User: The target is Type I restriction enzyme R protein N-terminal domain-containing protein, from bacteria.

Target sequence: MRATIFDPVRRKRVALTPEEDVRQQLIKMLSQERGYPLALMTCEFSIILNGRSFRGDLVIHSREGMPVMIAECKAPYIKLTRETFDQILTYNASLGVKHILLTNGRDTYFASLNVESGKFEYKSEIPDYNELSQK

Starting antibody Fv: VH: QVQLVQSGAEVKKPGASVKVSCKAFGYTFTDHSMHWVRQAPGQGLEWVGWIDPEEGDTNYAQKFQGRVTMTRDTSISTAYMELSRLRSDDTAVYYCARDNVNGNSLDIWGQGTMVTVSS VL: DIQMTQSPSSVSASVGDRVTIACRASESFGVSLNWYQQRPGKAPQLLIYAADILHSGVPSRFSGSGSGTDFTLTINSLQPEDFATYYCQQYYFETGTFGGGTKLEIK

Structure prediction before any mutation:
Amino acid sequence: MRATIFDPVRRKRVALTPEEDVRQQLIKMLSQERGYPLALMTCEFSIILNGRSFRGDLVIHSREGMPVMIAECKAPYIKLTRETFDQILTYNASLGVKHILLTNGRDTYFASLNVESGKFEYKSEIPDYNELSQK
Amino acid sequence: QVQLVQSGAEVKKPGASVKVSCKAFGYTFTDHSMHWVRQAPGQGLEWVGWIDPEEGDTNYAQKFQGRVTMTRDTSISTAYMELSRLRSDDTAVYYCARDNVNGNSLDIWGQGTMVTVSS
Amino acid sequence: DIQMTQSPSSVSASVGDRVTIACRASESFGVSLNWYQQRPGKAPQLLIYAADILHSGVPSRFSGSGSGTDFTLTINSLQPEDFATYYCQQYYFETGTFGGGTKLEIK
Repeated sequence: MRATIFDPVRRKRVALTPEEDVRQQLIKMLSQERGYPLALMTCEFSIILNGRSFRGDLVIHSREGMPVMIAECKAPYIKLTRETFDQILTYNASLGVKHILLTNGRDTYFASLNVESGKFEYKSEIPDYNELSQK
Repeated sequence: QVQLVQSGAEVKKPGASVKVSCKAFGYTFTDHSMHWVRQAPGQGLEWVGWIDPEEGDTNYAQKFQGRVTMTRDTSISTAYMELSRLRSDDTAVYYCARDNVNGNSLDIWGQGTMVTVSS
Repeated sequence: DIQMTQSPSSVSASVGDRVTIACRASESFGVSLNWYQQRPGKAPQLLIYAADILHSGVPSRFSGSGSGTDFTLTINSLQPEDFATYYCQQYYFETGTFGGGTKLEIK
């Protein structure tokens, strides 16, 4: 046993699994390189829609406290496909969360909701936090 | 109203131990880690450590490792900090402070407990 | 251990002045920096978290900025109740290291 990693979002040590390592590397990149405040991240967050709860793996909030991105992290040995990401986008379309990210640490899919069309559009880069919360 | 209420001032001799309590009101005690921060007279703030009241897990500043013990009683929403083998330079006001639910700030502070260590 | 250095250690200013307080870290940690106000004889109170987000109820004359290693607290139009000591705190690593404090005094 014994492998643990400090999680700055939950501010405790957690078990270092392959999926957790991917999540922690994403948190580090978002917070240290893209300006995402740790205070606006939550792990295992429940989003309530019409009396039903949906649990996001890592959820980013706006400065007003609203969920604006859901990030799903998978272990590196889990193959990601466009079809799987499209299913995630379809599932999340009704949640009102504008940005969806899926990563296994090797491949990353990111999409943003186009408000006019009502459809998610694939993006080649994850935006800085200030760009994320403006639109 | 959310607040933290600490036990009263203590006067101790070198070599003794002190146990300070911090009772939480107005929120779910187990949802928030509790930090302890001290301030020697005329000096700045010094972080002592934290306790996760749900699991009882703790993390202490290295300076205090081996001399501090943080505990809690969830049935009365109370956290405790015990400091042993007291020295005169442990004279300080000891604060408890709640970590907010997202774990990135100390948003509610107790009133402080003065601990004086003198021969 | 990460070191947090505040400057100046004290500052004198008049009501209505603009005051700027700096905090410098020995290691970069993004924007996970908090500011606290401590009035004489009182417990600290949270002012700003995540470098630039005002805590609920904090007047808009307070603002924060910075990322990485260099951070600033600004008080626009100083009021008599702002007479206090201000502390920065890094809140990224397992320890929550505080700066040495900046005492703000009225001229």

Advisor: Every structure and binding outcome here is a prediction, and nothing has been measured.

User: The first step is L:Phe29→Thr, numbering each chain sequentially, with H: and L: marking the antibody's heavy and light chains and target residues unprefixed. What happens?

Advisor: L:Phe29, in CDR-L1, only grazes Gln32 on a target helix. The mutation ranks far better and becomes the incumbent. Threonine is just as peripheral, but L:Ser28 gains a hydrogen bond to Gln32 and H:Asn104 meets Arg11, while L:Tyr92 leaves Pro8. Removing the ring may let the loop settle against the helix.

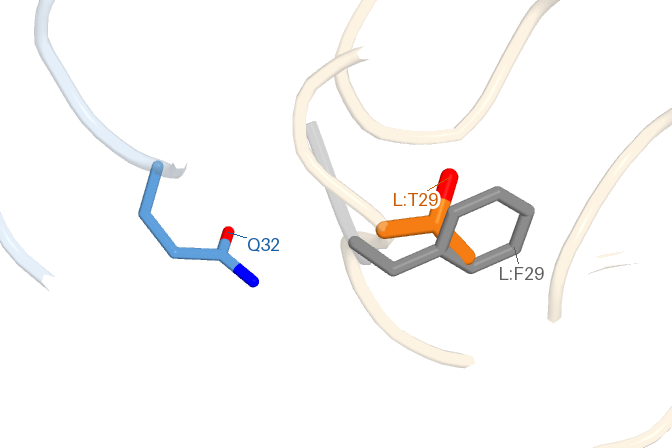
L:Phe29→Thr beside Gln32, with the old side chain gray, the new one orange and the target blue. The close-ups each come from a single predicted structure, whose polar contacts are dashed; the text counts only contacts that most of the models share.

User: What about L:Ser32→Asp?

Advisor: This CDR-L1 serine hardly reaches Leu38. The change is predicted to strengthen binding and is kept. Aspartate lies against Pro37 and Leu38 and hydrogen-bonds to the backbone of Leu38 and Ala39. A carboxylate suits exposed backbone NH groups, which probably outweighs the contacts lost elsewhere with Arg11 and Lys12.

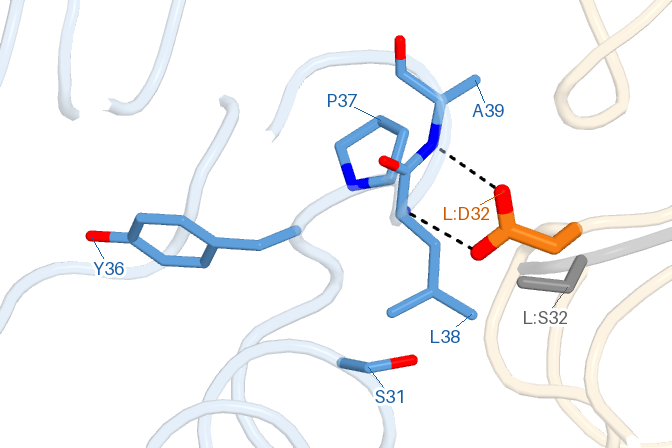
L:Ser32→Asp with target Ser31 and the stretch from Tyr36 to Ala39.

User: How does H:Gly103→Tyr fare?

Advisor: The glycine, in CDR-H3, has only marginal contact with Arg11. The ranking is about the same, so the incumbent stays. Tyrosine merely brushes Ala39, suggesting that the ring finds room but little to hold.

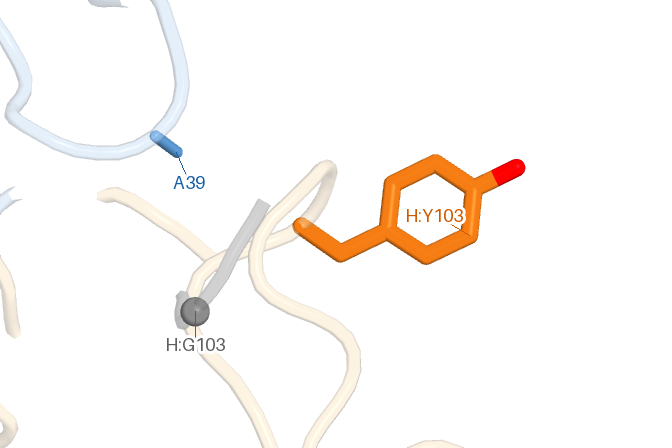
H:Gly103→Tyr near Ala39, with the old binder laid onto the new pose.

User: And L:Ser28→Leu/L:Asp32→Phe together?

Advisor: In CDR-L1, L:Ser28 hydrogen-bonds to target Gln32, while L:Asp32 holds the loop from Pro37 to Ala39. The pair is computed to be strongly unfavorable and is dropped. No reliable pose emerges, so there are no new contacts to read. Both mutations remove hydrogen-bonding side chains, a plausible cause, but their effects cannot be separated.

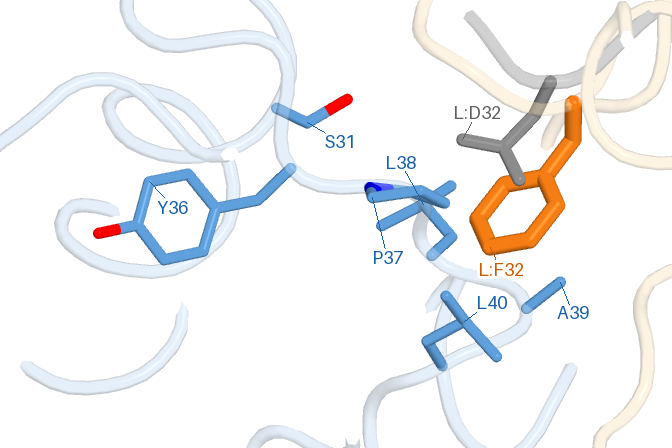
L:Asp32→Phe near Ser31 and Tyr36 to Leu40, with the variant laid onto the earlier design's pose.

User: What does L:Val31→Lys do?

Advisor: This CDR-L1 valine rests on Gly35 and Pro37. Predicted binding is essentially unchanged, and valine stays. Lysine covers the same residues, perhaps because its aliphatic stem substitutes for valine. Added contacts, from L:Tyr92 to Ser31 and from L:Glu94 to Arg11, bring no clear benefit.

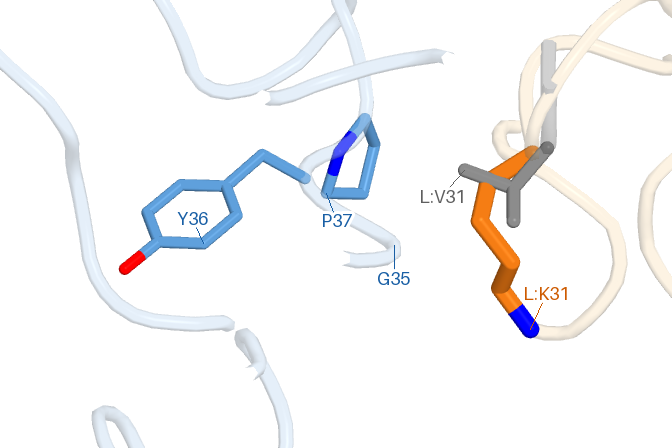
L:Val31→Lys beside Gly35, Tyr36 and Pro37.

User: How does H:Gly103→Val/L:Tyr91→Thr compare?

Advisor: H:Gly103 skims Arg11, whereas L:Tyr91, in CDR-L3, leans on that arginine and makes a backbone hydrogen bond to it. The pair ranks better, and both mutations carry forward. Valine scarcely meets Ala39, and threonine keeps the backbone bond without the packing. Elsewhere, H:Ser33 bonds to the Arg11 backbone, H:Trp50 meets Phe6 and H:Asp52 meets Lys12, although L:Phe93 loses its bond to Arg11. Closer seating of the heavy chain may explain the gain, but neither mutation can be credited alone.

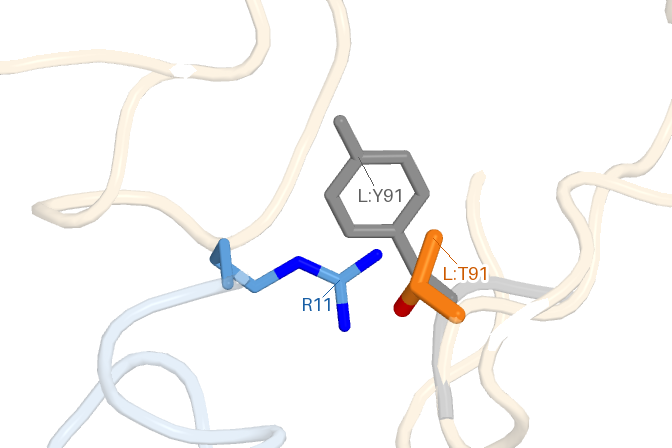
L:Tyr91→Thr next to Arg11.

User: What comes of H:Asn104→His?

Advisor: This CDR-H3 asparagine now hydrogen-bonds to Arg11 and sits against Arg11 and Ala39. The step is computed to be neutral and is not kept. Histidine bonds to the backbone of Val9 and Ala39 and touches Val9, Arg11, Leu38 and Ala39. However, H:Asp99 and H:Val101 lose their packing against Arg11, so gains and losses may cancel.

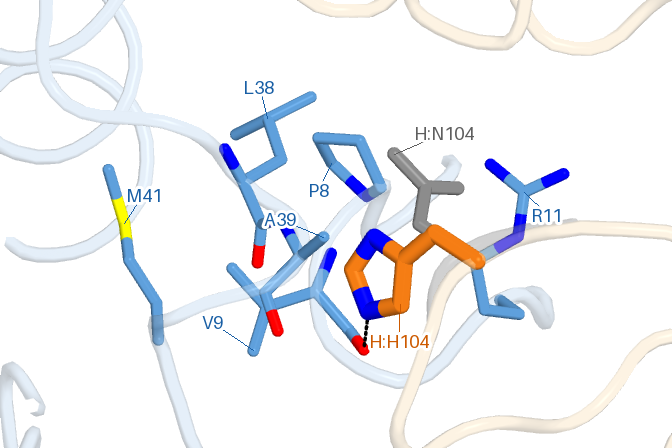
H:Asn104→His among Pro8, Val9, Arg11, Leu38, Ala39 and Met41.

User: And L:Thr91→Phe?

Advisor: The threonine engages Arg11 only through a backbone hydrogen bond. Phenylalanine is computed to be favorable and joins the incumbent. It keeps that bond and lays its ring against Arg11, a likely benefit because aromatic faces suit arginine's flat, charged end. Neighbors shift too: L:Asp32 and L:Tyr92 reach Ser31, while H:Asn104 loses its bond to Arg11 and L:Ile53 leaves Leu40.

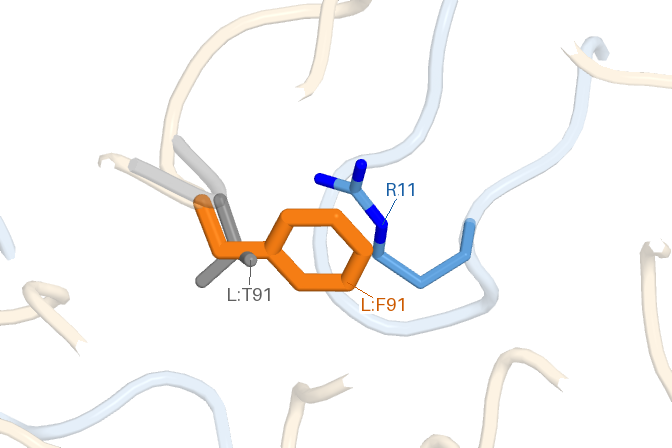
L:Thr91→Phe alongside Arg11.

User: What happens with L:Tyr92→Ile?

Advisor: This CDR-L3 tyrosine spans Ser31, Gln32 and Leu38. Replacing it is predicted to weaken binding, so it stays. Isoleucine retains Gln32 and Leu38 but misses Ser31. The hydrogen bonds from L:Ser28 and L:Asp32 to that helix also disappear, although L:Asp32 gains contact with Pro37 and Ala39. The shorter, branched side chain probably supports the helix less well.

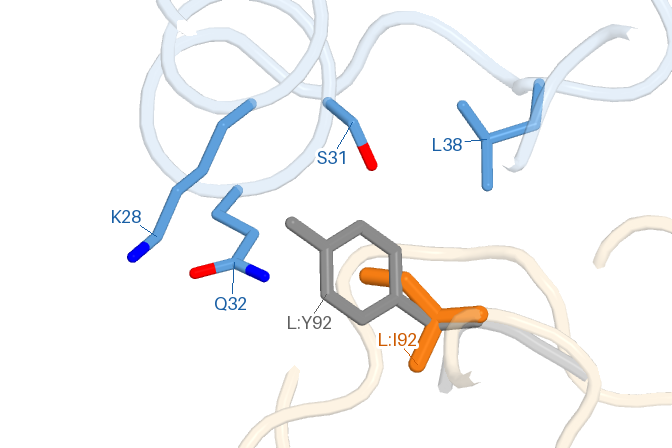
L:Tyr92→Ile with Lys28, Ser31, Gln32 and Leu38.

User: How about H:Trp50→Gln?

Advisor: The tryptophan, in CDR-H2, lies against Phe6. The variant ranks level with the incumbent and is set aside. Glutamine only just reaches Arg11. Heavy-chain contacts with Lys12 and the Arg11 backbone are lost, while L:Glu94 gains a backbone bond to Arg11. The contacts do not explain why these losses cost so little.

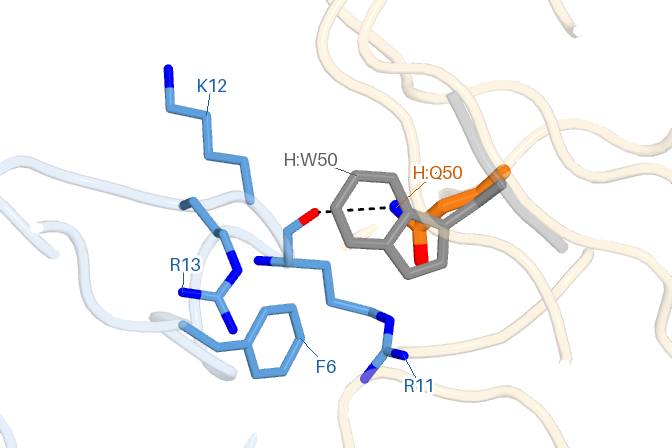
H:Trp50→Gln near Phe6, Arg11, Lys12 and Arg13.

User: What is the effect of L:Glu94→Asp?

Advisor: This CDR-L3 glutamate touches Phe6 and forms a salt bridge with Arg13. Predicted binding holds steady, and glutamate remains. The shorter aspartate keeps Phe6 but loses the bridge. H:Trp50 and H:Thr58 pick up contacts with Arg13, which may compensate.

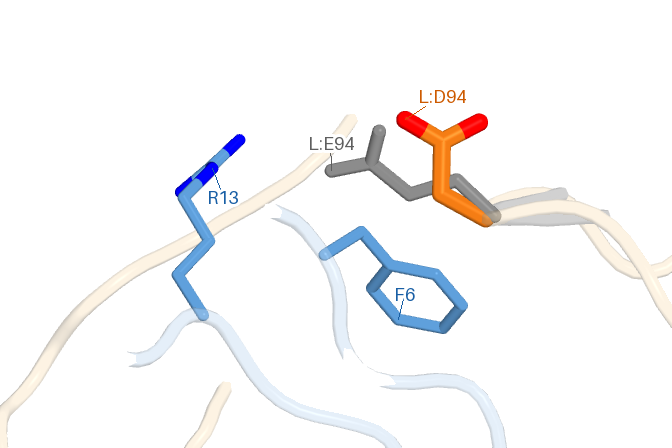
L:Glu94→Asp beside Phe6 and Arg13.

User: And H:Asn102→Met?

Advisor: The asparagine, in CDR-H3, makes only glancing contact with Ala39. There is no real change in rank, so the incumbent stands. Methionine engages Ala39 no more closely, and its hydrophobic side chain apparently finds nothing to bury against.

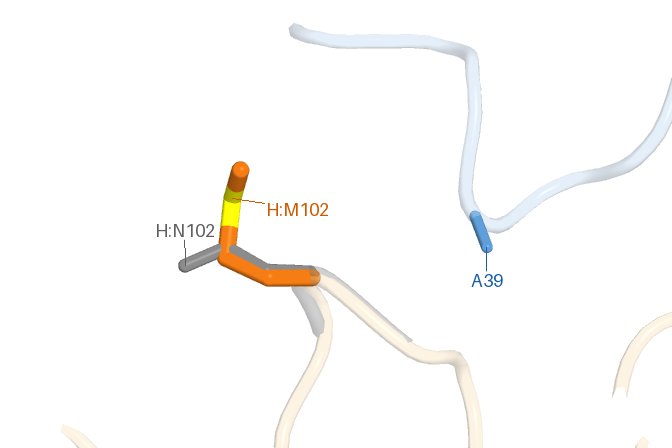
H:Asn102→Met near Ala39.

User: Where does L:Asp32→Tyr rank?

Advisor: The aspartate hydrogen-bonds to Ser31 and the Leu38 backbone, and also nestles against Leu38. Tyrosine ranks far worse and is rejected. The complex cannot be modelled with confidence, so the reason is an inference: a bulky ring probably cannot fit where the small carboxylate makes its bonds. That agrees with the earlier pair containing phenylalanine here.

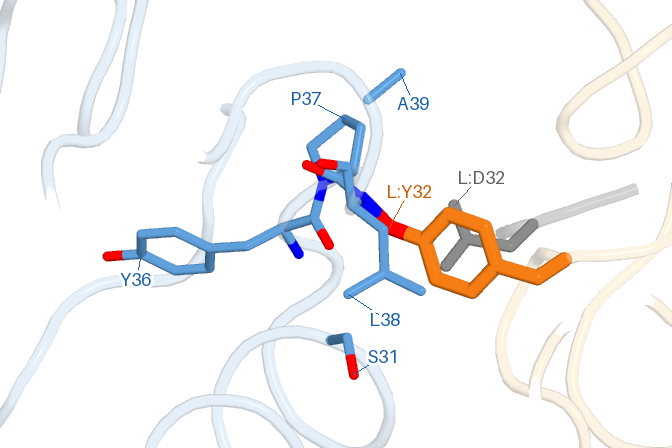
L:Asp32→Tyr with Ser31 and Tyr36 to Ala39.

User: What about L:Gly30→Tyr/L:Phe91→Tyr?

Advisor: L:Gly30, in CDR-L1, lightly touches Ser31 and Gln32, while L:Phe91 holds Arg11 by packing and a backbone bond. Together the mutations are predicted to weaken binding greatly, and neither is kept. L:Tyr30 presses on Gln32, and L:Tyr91 keeps the Arg11 contacts. Despite some gains around Pro37 to Leu40, L:Ser28 loses its bonds to Gln32 and L:Val31 leaves Gly35. Bulk replacing the glycine may displace CDR-L1, or the added hydroxyl of L:Tyr91 may be poorly accommodated; this step cannot tell which.

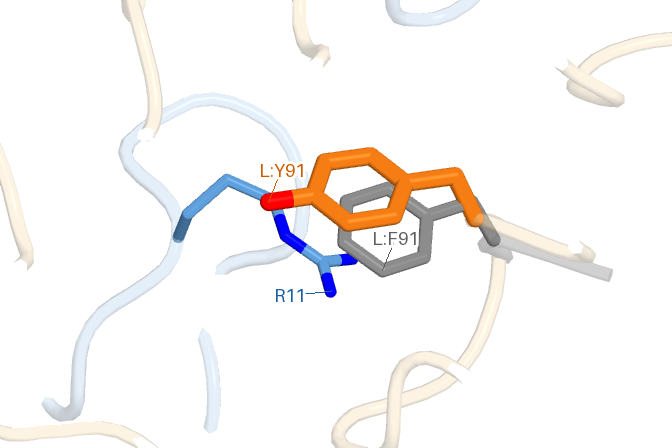
L:Phe91→Tyr beside Arg11.

User: How does H:Asn104→Tyr do?

Advisor: In the incumbent, this asparagine rests against Leu38 and Ala39. The mutation is computed to be unfavorable, so asparagine stays. Tyrosine keeps those contacts, adds Pro8 and Arg11, and bonds to the Pro8 backbone. Yet H:Asp52 loses its packing with Lys12, H:Val101 with Arg10 and L:Val31 with Gly35. As with histidine, a larger residue seems to gain contacts at the expense of others, here with a net cost.

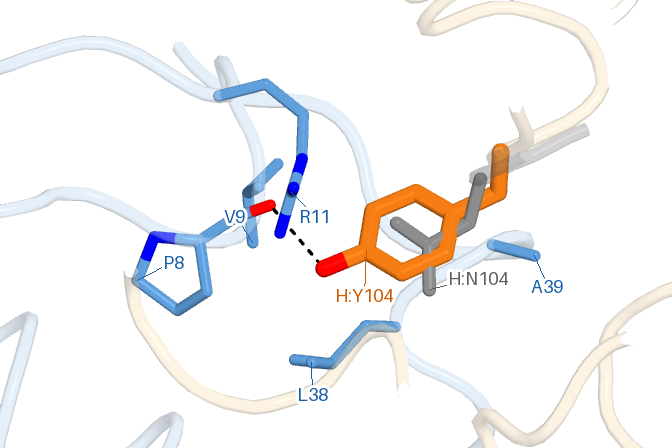
H:Asn104→Tyr among Pro8, Val9, Arg11, Leu38 and Ala39.

User: Which design is best overall?

Advisor: The incumbent carrying L:Phe29→Thr/L:Ser32→Asp/L:Tyr91→Phe/H:Gly103→Val, which ranks far better than the start.

Final design: VH: QVQLVQSGAEVKKPGASVKVSCKAFGYTFTDHSMHWVRQAPGQGLEWVGWIDPEEGDTNYAQKFQGRVTMTRDTSISTAYMELSRLRSDDTAVYYCARDNVNVNSLDIWGQGTMVTVSS VL: DIQMTQSPSSVSASVGDRVTIACRASESTGVDLNWYQQRPGKAPQLLIYAADILHSGVPSRFSGSGSGTDFTLTINSLQPEDFATYYCQQFYFETGTFGGGTKLEIK

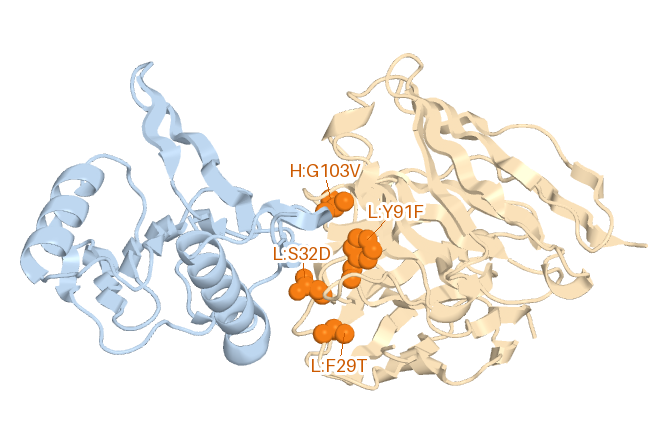
The whole final complex, with the target pale blue, the binder pale orange and side chains that differ from the start as orange spheres.

User: What does this target want from a binder?

Advisor: The predictions favor a hold on two regions. One is the helix bearing Ser31 and Gln32, with the loop that follows. There they favor a small hydrogen-bond acceptor at L:Asp32, an aromatic with the reach of L:Tyr92, and threonine over phenylalanine at light-chain position 29, with L:Ser28 bonding to Gln32.

The other centers on Arg11, where the ring of L:Phe91 is preferred to threonine, H:Asp99 supplies a salt bridge and CDR-L3 adds backbone bonds. Acidic residues also pair with Lys12, Arg13 and, elsewhere, Arg63, though the Lys12 and Arg13 bridges can each be lost without a clear penalty.

L:Val31, L:Glu94, H:Trp50 and H:Asn102 tolerate the substitutions tried. The predictions argue against aromatics replacing L:Asp32, isoleucine replacing L:Tyr92, tyrosine replacing H:Asn104, and tyrosines replacing L:Gly30 and L:Phe91 together. They favor side chains that fit their own site without pulling the rest of the interface away.